# Fitting a minibinder to a CheW-like domain

How does a small protein cover an oily surface without stranding the polar groups scattered across it? That is the problem posed by this target, a CheW-like domain-containing protein from Gemmatimonadota. Its site mixes hydrophobic side chains from helices, strands and loops with exposed backbone and several positive charges. Our binder has 67 residues, forming an opening loop and two helices.

Target sequence: MGESGGARVVVCRVGGNRFALPVVAVREVVTSGIKARIPGAPAAVTGVVNLRGTLLTVISGAVLVGGAEPGLGGWLVVLAAFEGRVGIEVEEVEDIQIAEASEGVALLDVESLIRPLLAVGAAKG

Starting binder: DEELDIVDFVKDEEELEILLSNLYWALTIIAAAAGLNEEEREEYRKKIKKALEKFKKWIKEEKKRRR

Here is the predicted structure of the unmutated complex.
């Protein structure tokens, strides 16, 4: 039983909703910075920030979990994928929990969602 | 209330390609989180690629206009 006694997750709050991210999918959590807007981007893409010299695309956590509009930010959860170039903006980051303790909170397994999509780029012909 | 200007924010062609790649994957994460099936995801990816090509052209043209 030592190899998986429960996945550890970071619970994030966006408006009245919460979701969880696997800890391994999170590179770091920082305060949100000033963003450059992207003309014509859908509501879920709130902008681009410069984090220590690297361009990072910001996704609204609120819209990602089904909200109609971006919520208030405050924190940016930088994903481990893409060398930290994509982040999810959330209102609050709660403590790390074991997945079973966060029942009723939707798990957003970004790594599993991203992996198949990366392969499709080659198949698009 | 200050907002960075995306045209000035992207310094060169390499940064533009990184931005486009990051936008592509951010949008695909959104589609996957929305529960789109395989067919819907493929159609969405085609729309994303078209939009990103237009955005790429717009940034390049705007940079030339400002120089």
């Amino acid at each position: 039983m030592g190899e998986s006694g429960g996945a550890r997750v970071v619970v994030c709050r966006v408006g009245g909703n919460r979701f969880a991210l696997p800890v391994v999918a999170v590179r770091e959590v920082v305060t949100s910075g000033i963003k450059a807007r992207i003309p014509g981007a859908p509501a879920a893409v709130t902008g681009v920030v410069n984090l220590r010299g690297t361009l990072l695309t910001v996704i609204s956590g609120a819209v990602l979990v089904g909200g109609a509009e971006p919520g208030l930010g405050g924190w940016l959860v930088v994903l481990a994928a893409f060398e930290g170039r994509v982040g999810i903006e959330v209102e609050e980051v709660e403590d790390i929990q074991i997945a079973e303790a966060s029942e009723g909170v939707a798990l957003l397994d970004v790594e599993s969602l991203i992996r198949p999509l990366l392969a499709v780029g080659a198949a698009k012909g | 209330d200050e907002e960075l200007d995306i045209v000035d924010f992207v310094k060169d062609e390499e940064e533009l390609e990184i931005l486009l790649s990051n936008l592509y994957w951010a949008l695909t994460i959104i589609a996957a989180a929305a529960g789109l099936n395989e067919e819907e995801r493929e159609e969405y990816r085609k729309k994303i690629k078209k939009a990103l090509e237009k955005f790429k052209k717009w940034i390049k043209e705007e940079k030339k206009r400002r120089r």

Every structure and outcome here is a model's prediction, and none has been tested by experiment. Each candidate is made from the working design, the best so far, and compared with it.

## Helix 1 and the opening loop

Q: What verdict would you give W25G for binding the target?

A: Neutral; predicted binding is flat. The binder's Trp25, on helix 1, lies against the target's Phe82 and Leu118, whereas glycine only grazes Phe82. The contacts do not explain why losing so large a ring costs so little. The working design stays as it is.

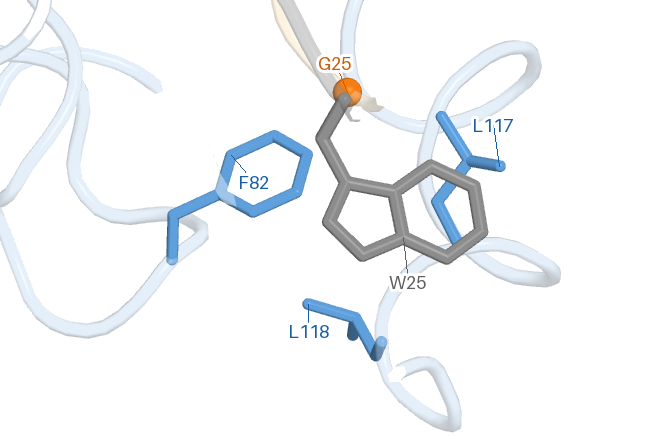
W25G beside the target's Phe82, Leu117 and Leu118, with the old side chain gray, the new one orange and target residues blue. The close-ups each come from a single predicted structure, whose polar contacts are dashed; only those that persist from model to model count as bonds in the text.

Q: Could L4W boost the binder's affinity for the target?

A: No, predicted binding stays about level. In the binder's loop, Leu4 rests on the target's Lys35 and Ala36. Tryptophan also reaches Val48, Val49 and Leu55, and hydrogen-bonds to the backbone of Ile34. However, the binder's Phe9 loses its hold on the target's Ala36, Val48 and Val49, so one ring may simply be displacing another. Leucine stays.

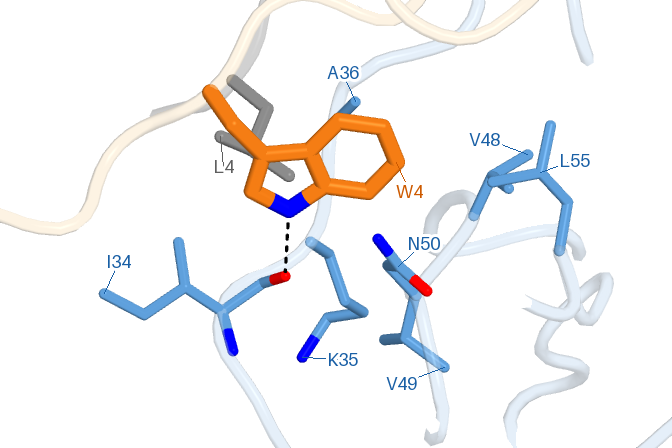
L4W with the target's Ile34, Lys35, Ala36, Val48, Val49 and Leu55.

Q: Should I6E/W25R be considered a gain-of-binding candidate?

A: No, it is predicted to lose binding heavily, and the model finds no reliable placement for it. The binder's Ile6 normally covers the target's Ala36, Pro39 and Val48, while Trp25 covers Phe82 and Leu118. Both edits bring charge to nonpolar surfaces, where shedding water is costly. Glycine's success in standing in for Trp25 suggests that losing the ring is not the cause, but either new charge could be. Both edits are dropped.

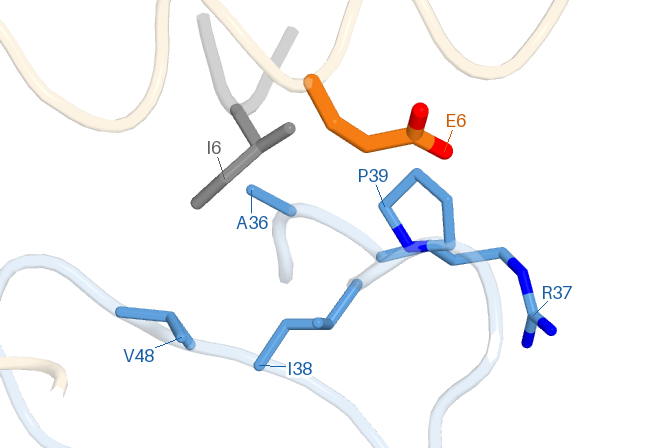
I6E, laid onto the earlier design's pose, near the target's Ala36, Pro39 and Val48.

Q: How would you judge E3L/L23P?

A: Very unfavourable; predicted binding falls steeply, with no trustworthy bound arrangement. The binder's Glu3, in the loop, has no lasting target contact at this stage, while its Leu23 meets the target's Ile38 from the middle of helix 1. Proline cannot donate the backbone hydrogen bond a helix needs, which makes it the likelier culprit, though the pair is not separated. Neither edit is kept.

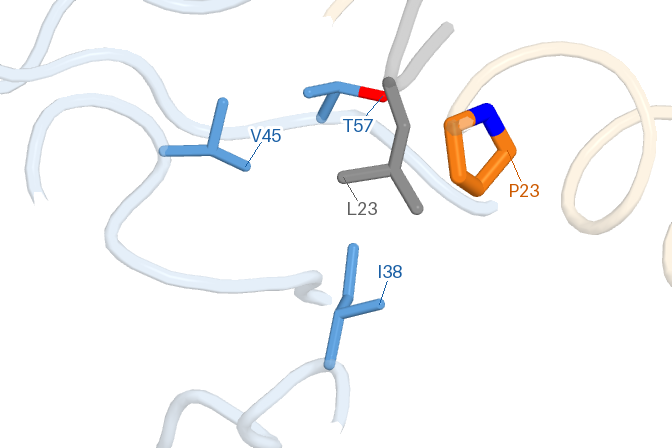
L23P near the target's Ile38, Val45 and Thr57.

## The helices and their flanking contacts

Q: Could R45M strengthen binding?

A: Yes, it is predicted to boost binding. The binder's Arg45, on helix 2, only brushes the target's Leu117 and Val120, and methionine makes no steady contact at all. New contacts therefore do not explain the gain; removing a charge from beside a hydrophobic patch might. R45M enters the working design.

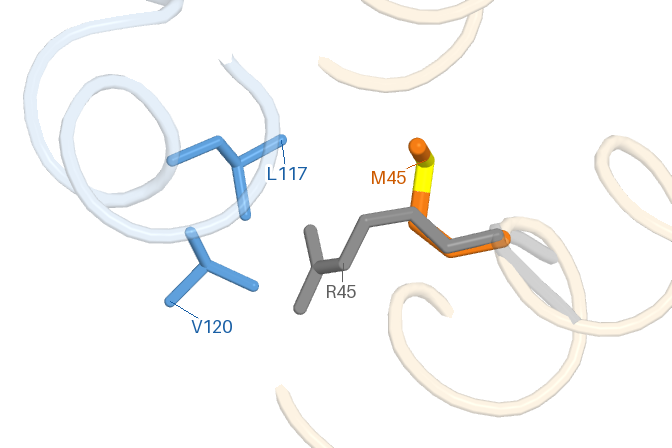
R45M beside the target's Leu117 and Val120.

Q: Does A32K count as a gain of binding?

A: No, it loses binding in the prediction. The binder's Ala32, near the end of helix 1, touches the target's Leu113, and lysine does too. The partner is unchanged, but a long, charged side chain probably suits this close, oily spot less well than a methyl group. Alanine stays.

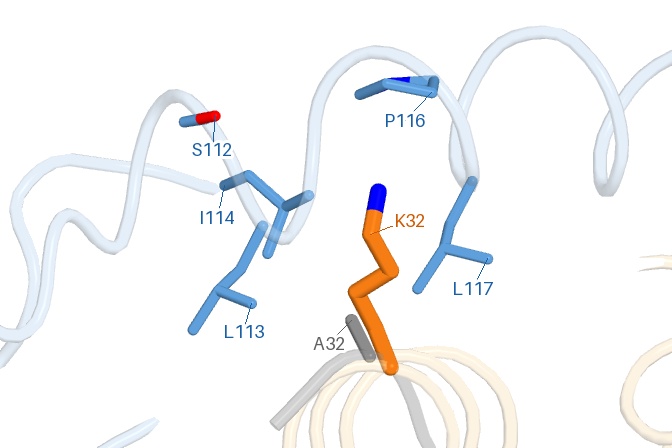
A32K with the target's Leu113, Ile114 and Leu117.

Q: What is your verdict on N22Q/L23V?

A: Unfavourable; predicted binding goes down. On helix 1, the binder's Asn22 hydrogen-bonds to the backbone of the target's Leu55. Glutamine keeps that bond and adds bonds to Thr57 and the Arg85 backbone. Next door, the binder's Leu23 lies against the target's Ile38 and Val45, and the shorter valine gives these up for Thr57. The lost hydrophobic cover, or valine's weaker taste for helices, may outweigh the extra hydrogen bonds. The pair is set aside.

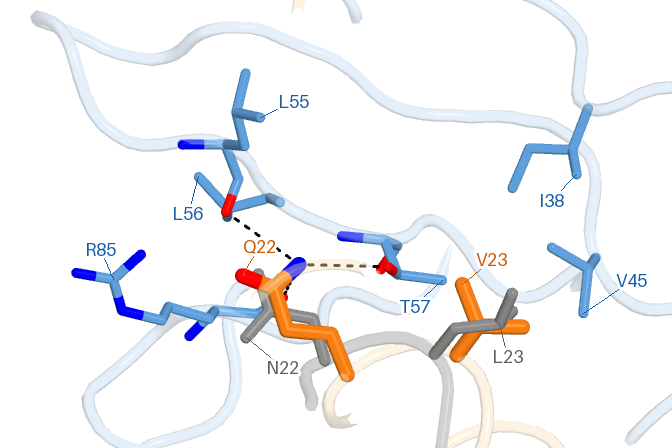
N22Q/L23V among the target's Ile38, Val45, Leu55, Thr57 and Arg85.

Q: Could E15L/L27F raise affinity?

A: No, it is expected to reduce binding. Both positions lie on helix 1. The binder's Glu15 leans on the target's Leu55, which the new leucine scarcely reaches. The binder's Leu27 meets the target's Pro42, and phenylalanine adds Val45. We cannot tell which edit is responsible, but extra hydrophobicity is evidently no guarantee of a better fit. Neither is carried forward.

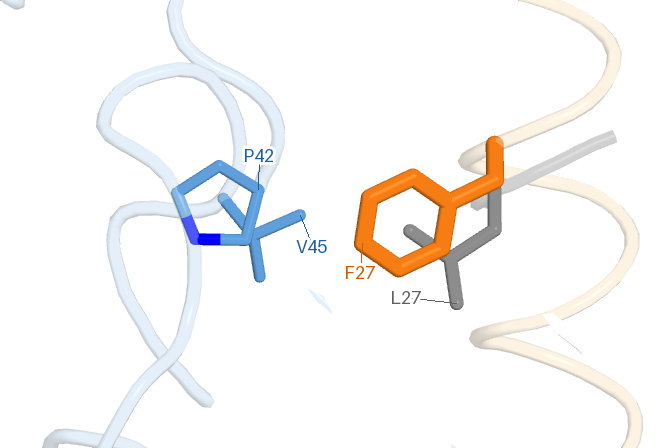
L27F against the target's Pro42 and Val45.

Q: Is F55L a gain-of-binding edit?

A: No, the predicted effect is neutral. The binder's Phe55, on helix 2, contacts the target's Ile38, and leucine preserves that contact. A nonpolar side chain seems sufficient here, with or without a ring. The working design keeps phenylalanine.

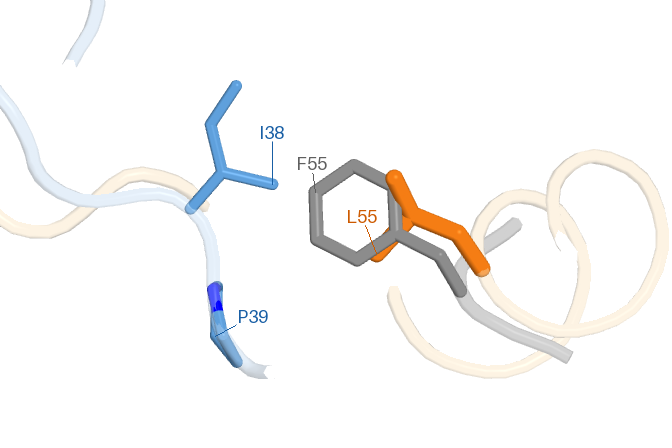
F55L beside the target's Ile38 and Pro39.

Q: What verdict does L19K deserve?

A: Strongly unfavourable; predicted binding drops sharply, and the model can no longer place the binder with confidence. The binder's Leu19, on helix 1, sits against Val48 on a target strand. Lysine would probably have to bury its charge there, with the target's positive Arg85 nearby. Because this edit comes alone, it marks position 19 as sensitive. Leucine stays.

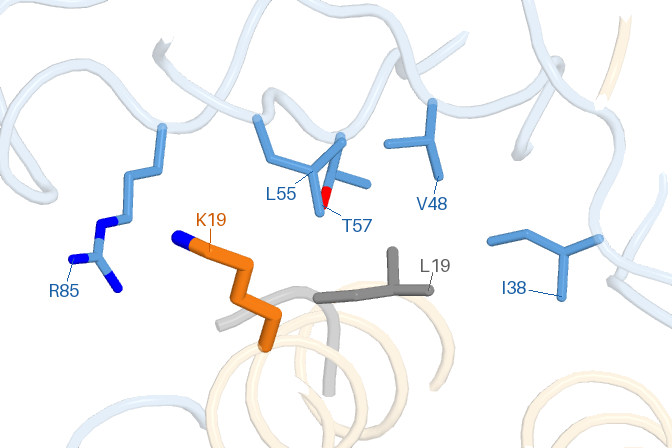
L19K near the target's Ile38, Val48, Leu55, Thr57 and Arg85.

## Around the target's Leu117 and Arg85

Q: Could R41A improve binding?

A: Yes, and the predicted boost is large. The binder's Arg41, on helix 2, has no stable target contact, whereas alanine settles against the target's Leu117. Helix 1 adjusts too: the binder's Trp25 trades the target's Leu118 for Arg85 and Val86, Thr28 picks up Leu118, and Ile30 lets go of Ile59. Removing a bulky charge plausibly lets the hydrophobic surfaces close together. R41A joins the working design.

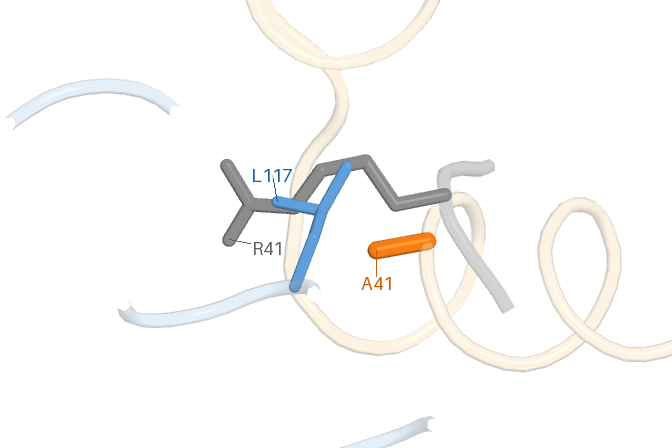
R41A beside the target's Leu117.

Q: Should we regard N22S/L23Y as a gain of binding?

A: Yes, it gains binding in the model. The binder's Asn22 bonds to the target's Arg85 and the backbone of Leu55; serine instead bonds to Thr57 and the backbones of Thr57 and Arg85. The binder's Leu23 touches the target's Ile38, while tyrosine extends across Ile38, Ala41 and Val45 and forms a hydrogen bond with Thr57 involving backbone. Elsewhere, the binder's Trp25 regains the target's Leu118 and its Ile30 regains Ile59, though some contacts nearer the binder's N-terminus lapse.

Compare N22Q/L23V, which also bonds to the target's Thr57 but gives up hydrophobic cover. A small polar residue beside a large aromatic one appears to fit better, although neither edit can take sole credit. Both are carried forward.

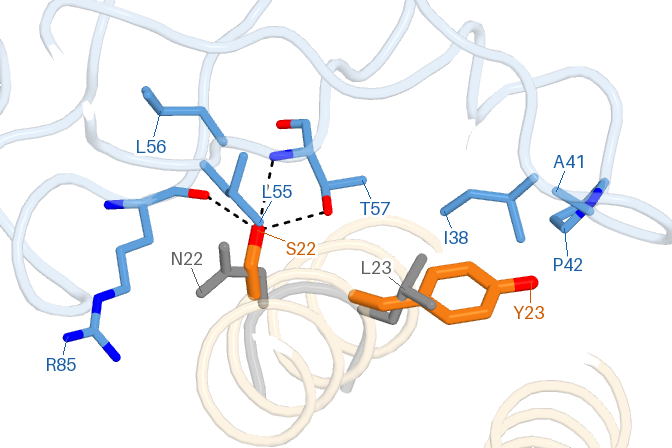
N22S/L23Y with the target's Ile38, Ala41, Leu55, Thr57 and Arg85.

Q: What would you say of F9L/I18E?

A: Favourable; predicted binding goes up. In the loop, the binder's Phe9 spans the target's Ala36, Val48, Val49 and Leu55, and leucine retains only Leu55. On helix 1, the binder's Ile18 rests against the target's Arg85, and glutamate turns that contact into a salt bridge. Another salt bridge appears between the binder's Glu42 and the target's Lys124. Charge pairing is a plausible explanation, but the edits are not tested apart. The working design takes both.

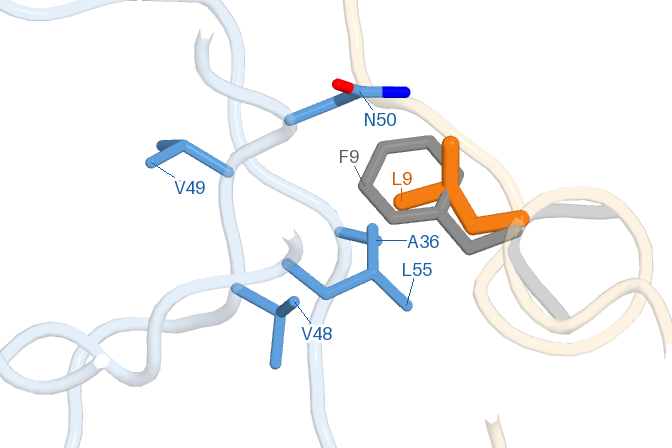
F9L near the target's Ala36, Val48, Val49 and Leu55.

## The target's helical patch and the loop edge

Q: Could T28I tighten binding?

A: No, binding is expected to stay level. The binder's Thr28, on helix 1, already meets the target's Ile114 and Leu117, and isoleucine adds Leu118. The chemistry matches, but threonine may already provide most of the useful cover. It remains in place.

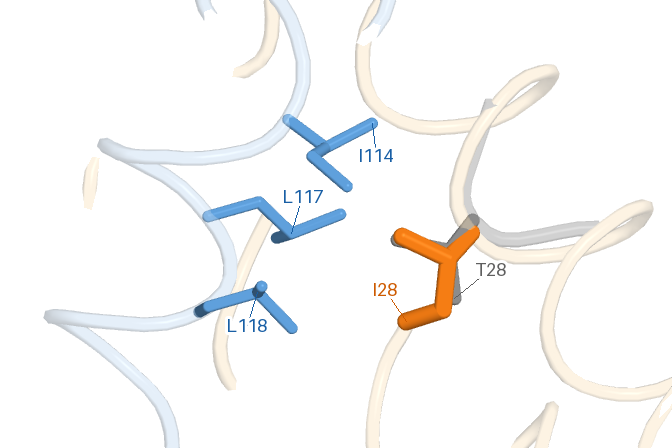
T28I against the target's Ile114, Leu117 and Leu118.

Q: Would you call I29L a gain-of-binding edit?

A: No, it is computed to be neutral. The binder's Ile29 points from helix 1 into a cluster of the target's Ile59, Leu64, Phe82, Val110 and Ile114. Leucine keeps all but Phe82, suggesting that the pocket accepts either shape at this size. Isoleucine stays.

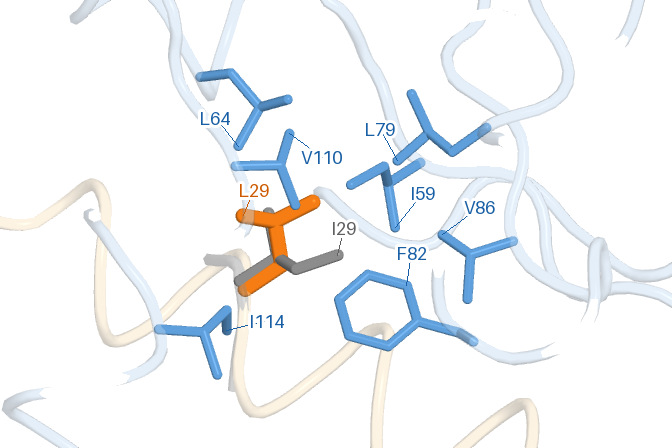
I29L among the target's Ile59, Leu64, Phe82, Val110 and Ile114.

Q: What verdict would you give L4M/W25F?

A: Neutral; predicted binding hardly moves. Like Leu4, the binder's Met4 touches the target's Ile34 and Ala36 and bonds backbone to backbone with Lys35, though it no longer leans against that lysine. The binder's Phe25 keeps tryptophan's contacts with the target's Phe82 and Leu118 but loses Ile114. On helix 2, the binder's Met45 reaches the target's Val120 and Lys49 bonds to the Gly121 backbone, while the salt bridge to the target's Lys124 disappears. These changes may roughly cancel, and neither edit is adopted.

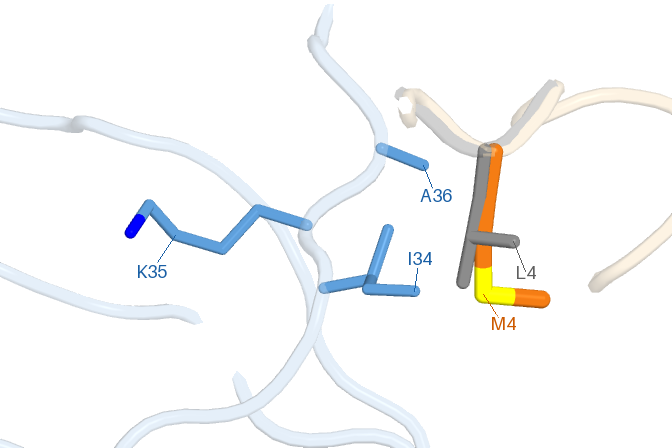
L4M beside the target's Ile34, Lys35 and Ala36.

Q: Could L4M on its own boost affinity?

A: No, predicted binding stays about the same. Methionine again gives up leucine's side-on contact with the target's Lys35 while keeping Ile34, Ala36 and the backbone hydrogen bond. Such a bond needs no particular side chain, which may help explain the tolerance. Leucine stays.

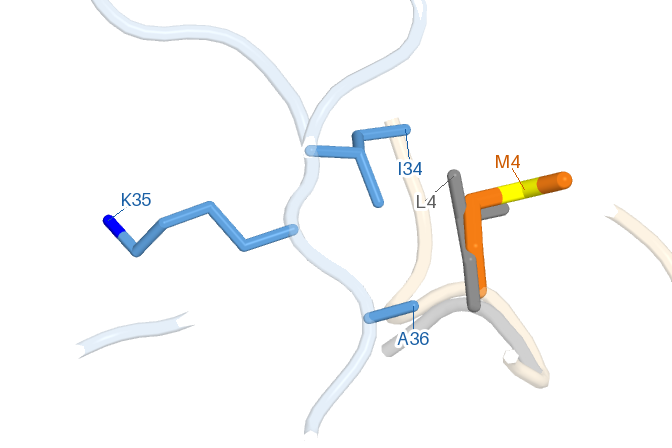
L4M with the target's Ile34, Lys35 and Ala36.

## What this target wants

The best design carries F9L/I18E/N22S/L23Y/R41A/R45M. Its predicted binding is far better than that of the starting binder, and its interface is modelled with confidence.

Final binder: DEELDIVDLVKDEEELEELLSSYYWALTIIAAAAGLNEEEAEEYMKKIKKALEKFKKWIKEEKKRRR

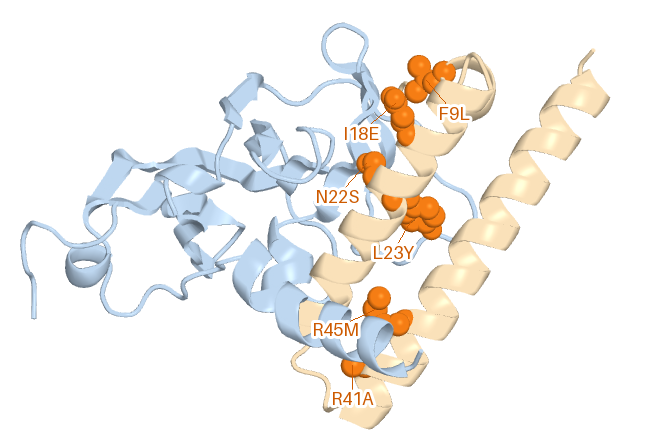
The whole final complex, with the target pale blue, the binder pale orange and side chains that differ from the start as orange spheres.

The predictions favor a hydrophobic face on helix 1. The binder's Leu19 covers the target's Val48, its Ile29 fills the cluster around Ile59 and Ile114, and its small Ala26 and Ala32 sit close to Ile59 and Leu113, respectively. In the loop, the binder's Ile6 covers the target's Ala36 and Val48. On helix 2, uncharged side chains are preferred facing the target's Leu117: alanine at binder position 41, the largest predicted gain, and methionine at 45.

They also favor polar groups with matching partners. The binder's Ser22 bonds to the target's Thr57 and Arg85, alongside Tyr23 spread over the target's Ile38 and Val45. The binder's Glu18 pairs with the target's Arg85, and Glu3 and Glu42 pair with Arg37 and Lys124. The support for Ser22, Tyr23 and Glu18 comes only from paired edits.

Binder positions 4, 25, 28, 29 and 55 tolerate the uncharged replacements tried, without a predicted benefit. What the predictions discourage is charge against the oily surfaces, most clearly lysine at binder position 19 or 32, and probably proline within helix 1. They also caution against choosing an edit merely because it adds contacts.